The target is a DoxX family protein from Veronia.

Target sequence: MIDRINVLITLPRTIIVYWAGFWLLNGLDKFLNRTQIGVFTWHGKDRKEQFGNYFANCNFPEHWITPLLHGIGIWEIFISIPLWLAAWFHNKNEFTFTKWYSFGMTMGAITFVLFSMGDVILGDRAELLEHGTYLILVCVSYQYLKVKDWA

Starting binder: EEEEEEEEEEEEEEQEEQLEIILSIALFLLEDAKNNPDKSTSPQQIKVLEVLVEIAKNRLAVMRKQRKERKKK

Structure prediction before any mutation:
């Protein structure tokens, strides 16, 4: 039992699933935050106040907040798809794994660059630090799975 | 054999370049946090980035030293 679990659950695959789940859940959260699903409540993070402050400070129309958040959510869900494919094909088909992993991680890195640019424009330096740190994590994760045996 | 050596050299150069990018991002974030204070910023996250910078610098120095020693031979 444990030996078969170790073959299926590896550190490299766990890293891929982390990023796939990161993008999927953060994307879904833009739609499901504070929503009750039966007895379960998807608490998440309600970003309306945060973006309300951003838009007020930039004198930008408030009615665009929800469409923008939903657009970001859809984009994040989209990015998760190649990463779930990469997790599936890891150690099964190296060409297909590499294609989906490179695409998903590159799109994730671009997204964090765009978020960071927005943080500068909107004046949120704590978010800039956070998004920049995630960009570093993307880079480290990508380098880890592309590093050949050093021996 | 010649193709294998060239491939290994390209991979080492790619790894060094990627590490340089990581270092550049970390240094940018630390400089920005210093010049644009924000009370919501975590001091522990700043410390983690400072440690990451030191690790990246040390790794780059080792990689560059090893490459110089190969070229001398």
């Amino acid at each position: 039992m444990i030996d078969r679990i170790n073959v299926l659950i590896t550190l490299p695959r766990t890293i891929i699933v982390y990023w796939a789940g990161f993008w999927l859940l953060n994307g879904l959260d833009k739609f499901l935050n504070r929503t009750q699903i039966g007895v379960f409540t998807w608490h998440g993070k309600d970003r309306k106040e945060q973006f309300g402050n951003y838009f007020a400070n930039c004198n930008f129309p408030e009615h665009w907040i929800t469409p923008l958040l939903h657009g970001i959510g859809i984009w994040e869900i989209f990015i998760s798809i190649p990463l779930w494919l990469a997790a599936w094909f890891h150690n099964k088909n190296e060409f297909t794994f590499t294609k989906w992993y490179s695409f998903g991680m590159t799109m994730g890195a671009i997204t964090f660059v765009l978020f960071s640019m927005g943080d500068v424009i909107l004046g949120d330096r704590a978010e800039l630090l956070e998004h920049g740190t995630y960009l570093i994590l993307v880079c480290v994760s990508y380098q880890y799975l592309k590093v050949k045996d050093w021996a | 054999e010649e193709e294998e050596e060239e491939e290994e050299e390209e991979e080492e150069e790619e790894q060094e370049e990627q590490l340089e990018i990581i270092l550049s991002i970390a240094l940018f974030l630390l400089e920005d946090a210093k010049n644009n204070p924000d009370k919501s910023t975590s001091p522990q996250q700043i410390k983690v980035l400072e440690v990451l910078v030191e690790i990246a610098k040390n790794r780059l120095a080792v990689m560059r030293k090893q490459r110089k020693e190969r070229k001398k031979k």

Every structure and effect on binding described here is a computer prediction, not a measurement.

## Variant 1: positions 38 and 40

In the binder's loop, aspartate 38 changes to serine and serine 40 to lysine. Asp38 hydrogen-bonds to the backbone of target Arg125 and Ala126, despite the like charge of nearby target Asp124, while Ser40 only grazes Ala126.

Put simply, the pair is predicted to make the binder stick less tightly. Ser38 makes no lasting contact, Lys40 adds none, and three hydrophobic contacts vanish elsewhere. The lost hydrogen bonds may have been steadying this pose.

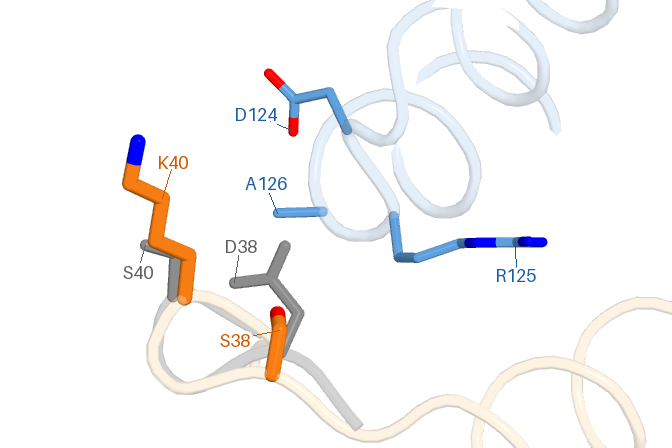
Aspartate 38 to serine and serine 40 to lysine near target Asp124, Arg125 and Ala126, with old side chains gray, new ones orange and target residues blue. In every panel, a dashed line is a polar contact in that particular model; the text follows the consensus of the predictions, so the two can differ.

## Variant 2: positions 18 and 46

Glutamine 18 to tyrosine, in the binder's first helix, comes with isoleucine 46 to leucine in the second. The original residues rest against target Gln143 and Leu129, respectively.

With both introduced, predicted affinity holds steady, so the starting design remains the running best. Tyr18 also reaches target Cys139, without evident benefit, and Leu46 preserves the Leu129 contact, as suits a similarly sized hydrophobic residue.

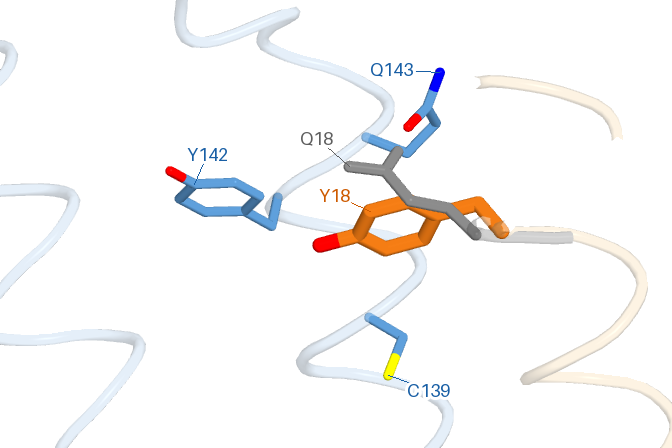
Glutamine 18 to tyrosine beside target Cys139, Tyr142 and Gln143.

## Variant 3: positions 11 and 25

The first helix takes glutamate 11 to methionine and isoleucine 25 to leucine. Glu11 has no regular partner, whereas Ile25 sits against target Leu135 and Ile136.

Taken together, the substitutions appear binding-neutral in the model and are not kept. Met11 finds target Trp150, and Leu25 retains both neighbors, suggesting that this greasy patch accepts either branching pattern.

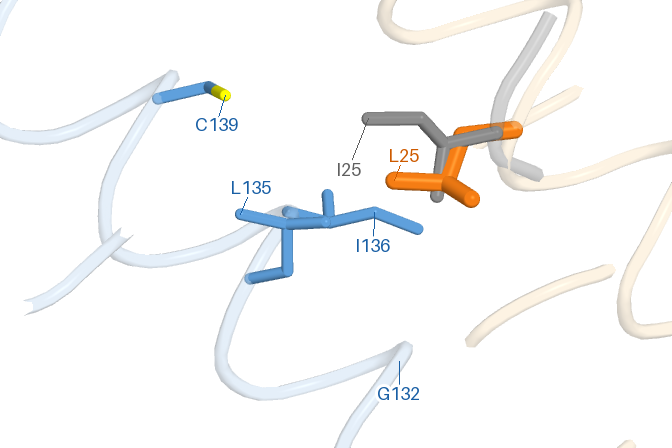
Isoleucine 25 to leucine among target Gly132, Leu135, Ile136 and Cys139.

## Variant 4: positions 25 and 26

Next come isoleucine 25 to lysine and alanine 26 to isoleucine. Beside Ile25's contacts with target Leu135 and Ile136, Ala26 just brushes Ile136.

Swapped into the running best, these changes severely impair predicted binding. The model cannot place the binder reliably, so there are no new contacts to read. Burying a charge against hydrophobic residues is a plausible cause, as is crowding at position 26.

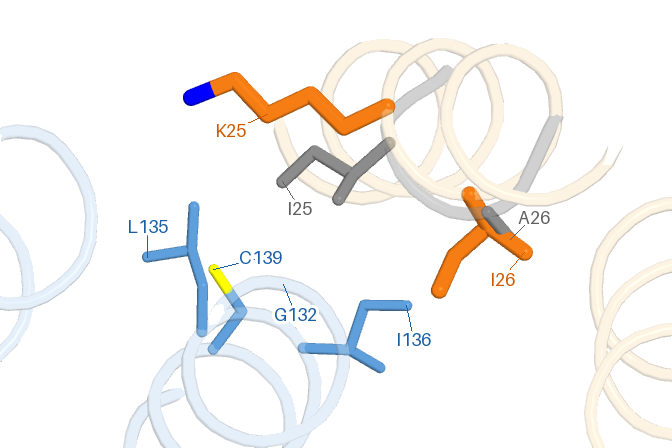
Isoleucine 25 to lysine and alanine 26 to isoleucine, overlaid on the earlier pose near target Leu135 and Ile136.

## Variant 5: positions 26 and 29

Alanine 26 to serine accompanies leucine 29 to isoleucine. Ala26 lies at the edge of target Ile136, and Leu29, also in the first helix, nestles against target Leu128, Leu129 and Gly132.

This variant is predicted to engage the target far less strongly than the running best, and its position is again uncertain. Glycine leaves a hollow in a helix surface, which leucine may fill better than isoleucine, whose branch sits near the backbone. The polar Ser26 could also be responsible.

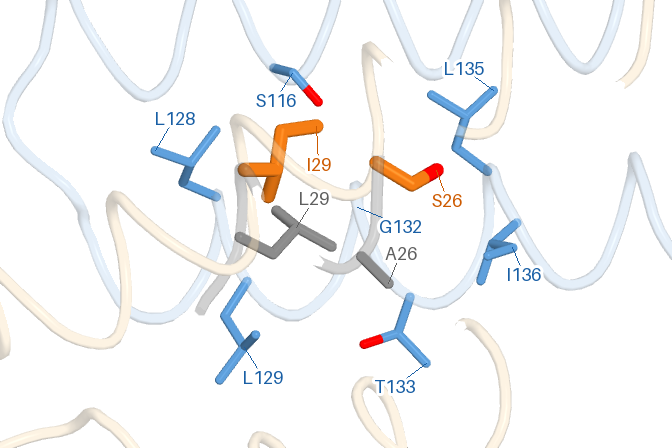
Leucine 29 to isoleucine and alanine 26 to serine near target Leu128, Leu129, Gly132 and Ile136.

## Variant 6: positions 14, 18 and 49

This variant combines glutamate 14 to serine, glutamine 18 to methionine and leucine 49 to valine. Glu14 has no stable contact, Gln18 meets target Gln143, and Leu49, in the second helix, leans on target Leu129.

Its modelled engagement with the target intensifies, making it the running best. Ser14 hydrogen-bonds to target Lys146, Met18 spans Cys139 and Gln143, and Val49 largely withdraws from Leu129. Flexible, nonpolar methionine may suit its site, but tyrosine reached the same residues without a gain, and no single substitution can take the credit.

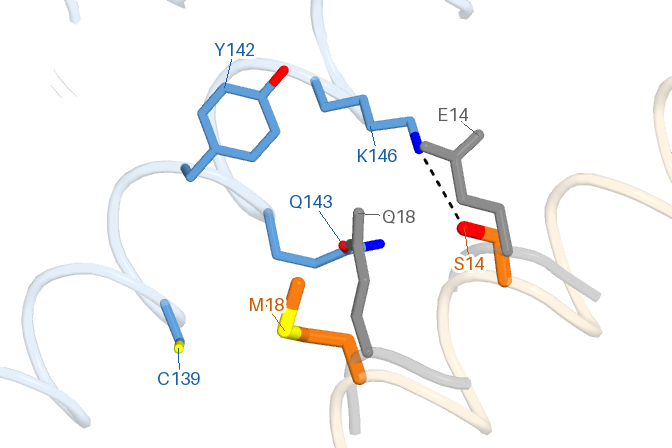
Glutamine 18 to methionine and glutamate 14 to serine beside target Cys139, Gln143 and Lys146.

## Variant 7: positions 38 and 45

Aspartate 38 changes to threonine and glutamine 45 to lysine. Asp38 holds the backbone of target Arg125 and Ala126. Gln45, in the second helix, touches target Leu129 and Glu130 and hydrogen-bonds to Thr133 and the Leu129 backbone.

The two are expected to loosen the binder's grip. Lys45 forms a salt bridge with Glu130, but both positions lose their hydrogen bonds, and the Leu129 contact goes too. One charge pair probably cannot repay all that.

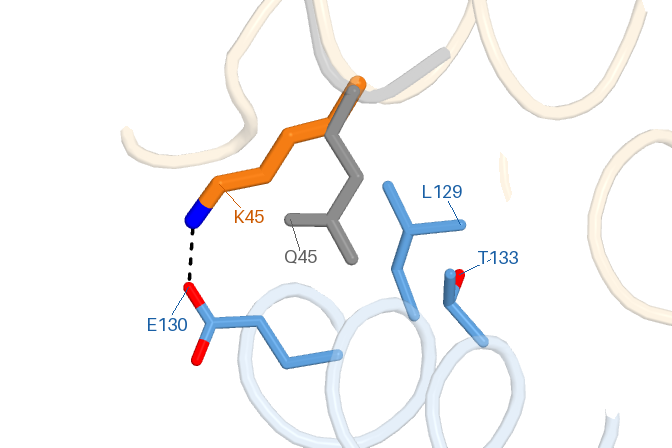
Glutamine 45 to lysine beside target Leu129, Glu130 and Thr133.

## Variant 8: positions 22 and 61

Isoleucine 22 to valine is paired with alanine 61 to proline. Ile22, in the first helix, contacts target Cys139, while Ala61, in the second, is clear of the interface.

Computed affinity stays level, and the running best stands. Val22 trades Cys139 for target Ile136, apparently an even exchange of hydrophobic contacts. Proline tends to disrupt helices, but Pro61 makes no contact and may be too remote to matter.

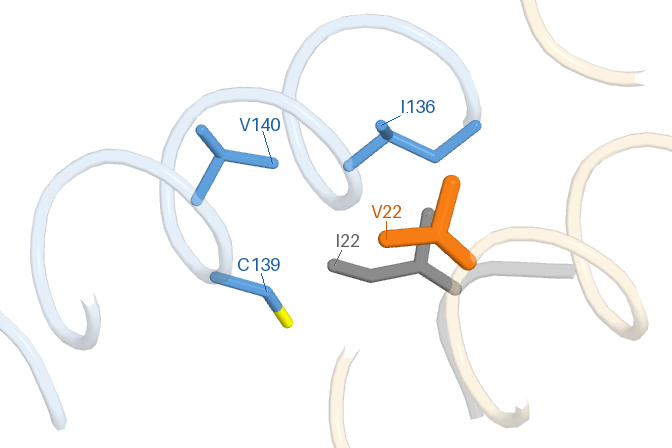
Isoleucine 22 to valine near target Ile136, Cys139 and Val140.

## Variant 9: positions 36 and 49

The substitutions are asparagine 36 to tyrosine and valine 49 to asparagine. Asn36, in the loop, lies against target Arg125, and Val49 only skims target Leu129 and Thr133.

Together they appear to favor binding in the model, and both are carried forward. Tyr36 offers Arg125 an aromatic ring, often a good partner for arginine, and Asn49 hydrogen-bonds to Thr133. Either could explain the gain. Meanwhile binder Ile46 regains Leu129, Gln45 gives up its bond to Thr133, and Asp38 releases Arg125.

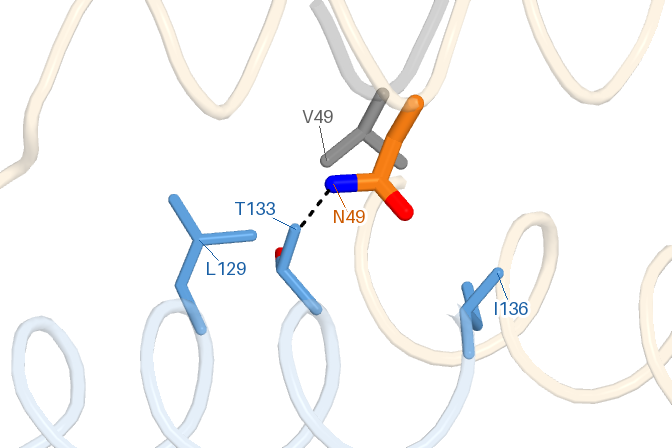
Valine 49 to asparagine beside target Leu129, Thr133 and Ile136.

## Variant 10: positions 11 and 41

Glutamate 11 to lysine joins threonine 41 to valine. In the running best, Glu11 now forms a salt bridge with target Lys146, and Thr41, in the loop, lightly touches target Ala126 and Leu129.

The changes impair predicted binding. Val41 settles against Ala126, but binder Asp38 loses its hydrogen bond there and Lys11 breaks the salt bridge. Reversing the charge next to Lys146 may contribute to the decline.

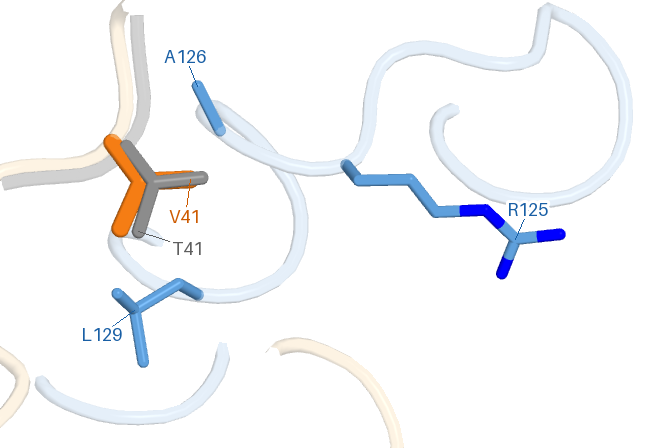
Threonine 41 to valine near target Arg125, Ala126 and Leu129.

## Variant 11: positions 11 and 29

Here glutamate 11 becomes asparagine and leucine 29 becomes tyrosine. Glu11 pairs with target Lys146, and Leu29 fits against target Leu128, Leu129 and Gly132.

The variant is predicted to engage much less strongly than the running best. Tyr29 keeps those neighbors and even hydrogen-bonds to target Ser116, but Asn11 loses the salt bridge and binder Ile46 leaves Leu129. The larger ring may push the second helix away, so extra contacts need not mean a better fit.

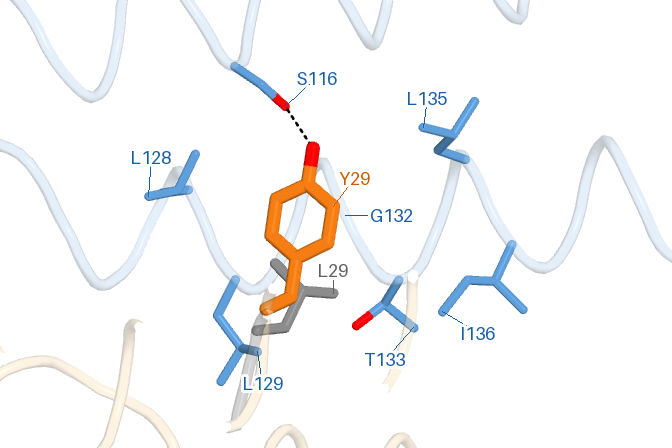
Leucine 29 to tyrosine among target Ser116, Leu128, Leu129 and Gly132.

## Variant 12: positions 46 and 52

The second helix receives isoleucine 46 to valine and leucine 52 to lysine. Ile46 rests on target Leu129, and Leu52 on target Ile136.

Predicted engagement fades sharply. The shorter Val46 hardly reaches Leu129, while Lys52 stays against Ile136, bringing a charge to a hydrophobic surface. Thinner packing and a poorly placed charge are both reasonable suspects.

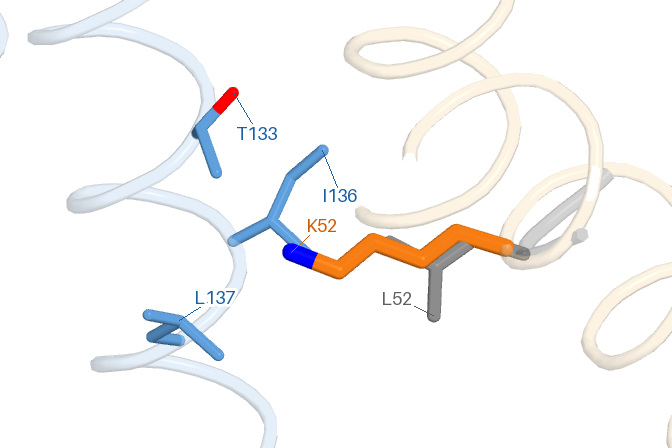
Leucine 52 to lysine near target Thr133, Ile136 and Leu137.

## Variant 13: positions 11 and 46

Glutamate 11 changes to aspartate and isoleucine 46 to glutamate. Their existing partners are target Lys146 and Leu129, respectively.

The binder is expected to stick less tightly as a result. Asp11 keeps the negative charge but seems too short to maintain the salt bridge. Glu46 mostly loses touch with Leu129, which fits a preference for a full-sized hydrophobic residue there.

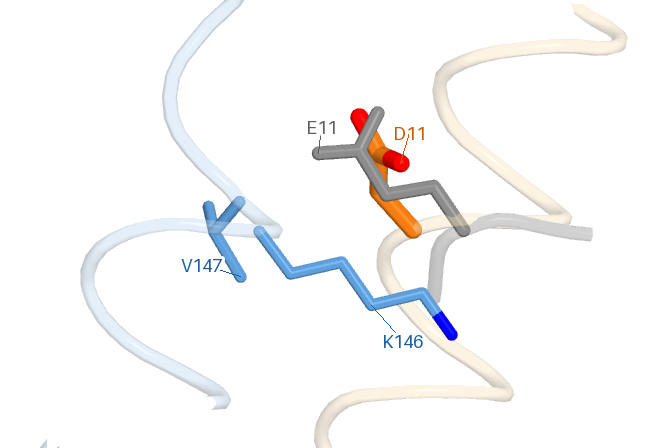
Glutamate 11 to aspartate near target Lys146 and Val147.

## Variant 14: positions 15 and 41

Glutamine 15 to threonine, in the first helix, comes with threonine 41 to methionine. Both original residues are peripheral: Gln15 grazes target Gln143, and Thr41 grazes target Ala126 and Leu129.

With these introduced, computed affinity falls steeply and no dependable pose emerges. Such light contacts do not explain so large an effect, though a disturbed helix or loop might.

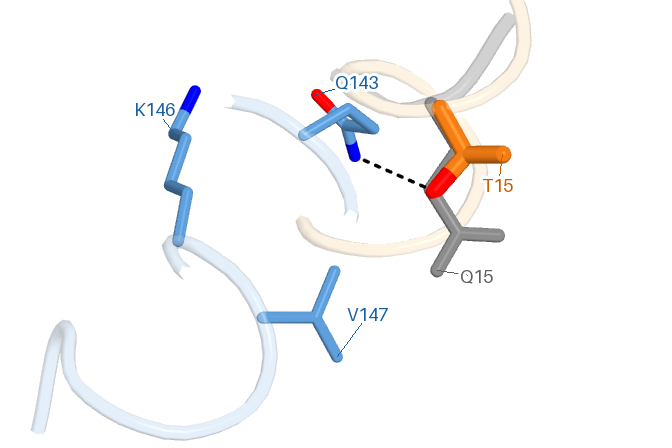
Glutamine 15 to threonine near target Gln143, Lys146 and Val147.

## Variant 15: positions 25 and 45

Isoleucine 25 changes to aspartate and glutamine 45 to arginine. Ile25 covers target Leu135 and Ile136, and Gln45 lies along target Leu129 and Glu130.

The combination appears to disfavor binding strongly in the model, which cannot settle on a placement. Charges of both signs at position 25 have now accompanied this result, suggesting that the patch needs a nonpolar partner. Arg45 may share the blame.

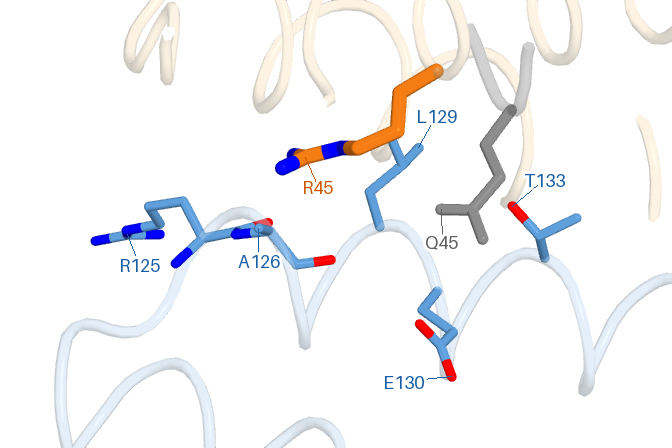
Glutamine 45 to arginine, overlaid on the earlier pose near target Leu129, Glu130 and Thr133.

## Variant 16: positions 25, 38 and 45

Isoleucine 25 to leucine and aspartate 38 to serine return, alongside glutamine 45 to tyrosine. On the target, Ile25 touches Leu135 and Ile136, Asp38 bonds to the Ala126 backbone, and Gln45 meets Leu129 and Glu130.

The trio leaves predicted binding essentially unaltered and is not kept. Leu25 again preserves its contacts. Ser38 drops the hydrogen bond, while Tyr45 adds packing against target Thr133 and a hydrogen bond to Tyr134. These may cancel, or Asp38 may matter less now that it has only one bond to lose.

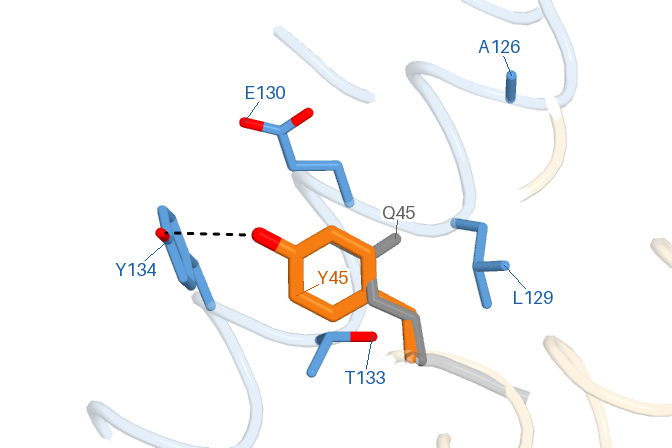
Glutamine 45 to tyrosine among target Leu129, Glu130, Thr133 and Tyr134.

## Variant 17: positions 45 and 52

Glutamine 45 becomes leucine and leucine 52 becomes valine. Gln45 sits against target Leu129 and Glu130, and Leu52 against target Ile136.

This variant is predicted to engage more strongly than the running best, and replaces it. Leu45 keeps both neighbors, Val52 loses steady contact, and binder Asp38 lets go of the Ala126 backbone. With Gln45 no longer hydrogen-bonding, a nonpolar replacement plausibly suits Leu129 better, though its effect is not isolated. The Ile136 contact at position 52 seems dispensable.

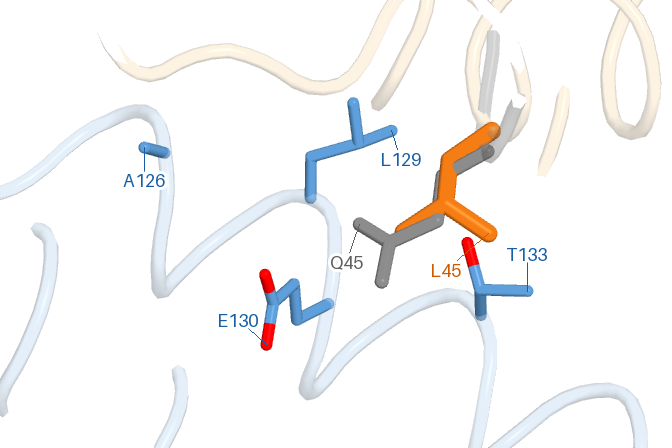
Glutamine 45 to leucine beside target Ala126, Leu129, Glu130 and Thr133.

## Variant 18: positions 22 and 38

Isoleucine 22 to valine is paired with aspartate 38 to glutamate. Ile22 touches target Cys139, and Asp38 now merely sits near the like-charged target Asp124.

Modelled engagement remains steady, and the running best is unchanged. Val22 again shifts to target Ile136. The longer Glu38 restores hydrogen bonds to the Arg125 and Ala126 backbone but remains near Asp124, so those bonds seem to add little in this design.

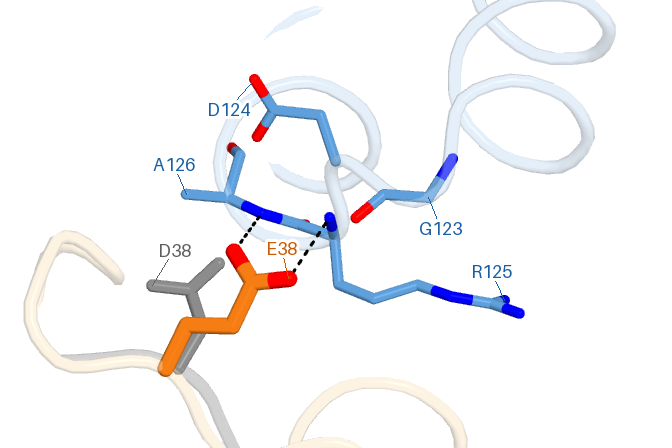
Aspartate 38 to glutamate near target Asp124, Arg125 and Ala126.

## What the predictions favor

The overall best is variant 17, with far better predicted binding than the start and a confidently modelled interface. It carries Ser14, Met18, Tyr36, Leu45, Asn49 and Val52.

Final binder: EEEEEEEEEEEEESQEEMLEIILSIALFLLEDAKNYPDKSTSPQLIKVNEVVVEIAKNRLAVMRKQRKERKKK

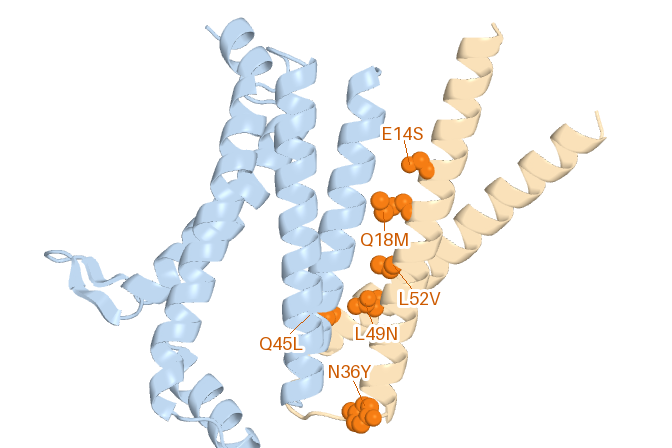
The final complex, with the target pale blue, the binder pale orange and side chains that differ from the start shown as orange spheres.

The predictions favor a hydrophobic stripe along the binder's first helix. Leu29 fits against target Leu128, Leu129 and Gly132, with binder Phe28 also on Leu128. Position 25 takes isoleucine or leucine against target Leu135 and Ile136, position 22 takes isoleucine or valine, and Met18 covers target Cys139 and Gln143.

On the second helix, the favored arrangement puts leucine at 45 and isoleucine or leucine at 46 against target Leu129, with Asn49 hydrogen-bonding to target Thr133. Target Arg125 is met by a salt bridge from binder Asp32 and the ring of binder Tyr36.

Since substitutions always came in groups, the warnings are inferences. The predictions argue against charges at binder positions 25, 46 and 52, positive residues at 45, shortening Ile46, and replacing Leu29, Ala26 or Thr41. Glu11 also looks worth keeping when it can reach target Lys146. Overall, they favor well-fitted nonpolar side chains at the center and suitably partnered polar ones around the edge.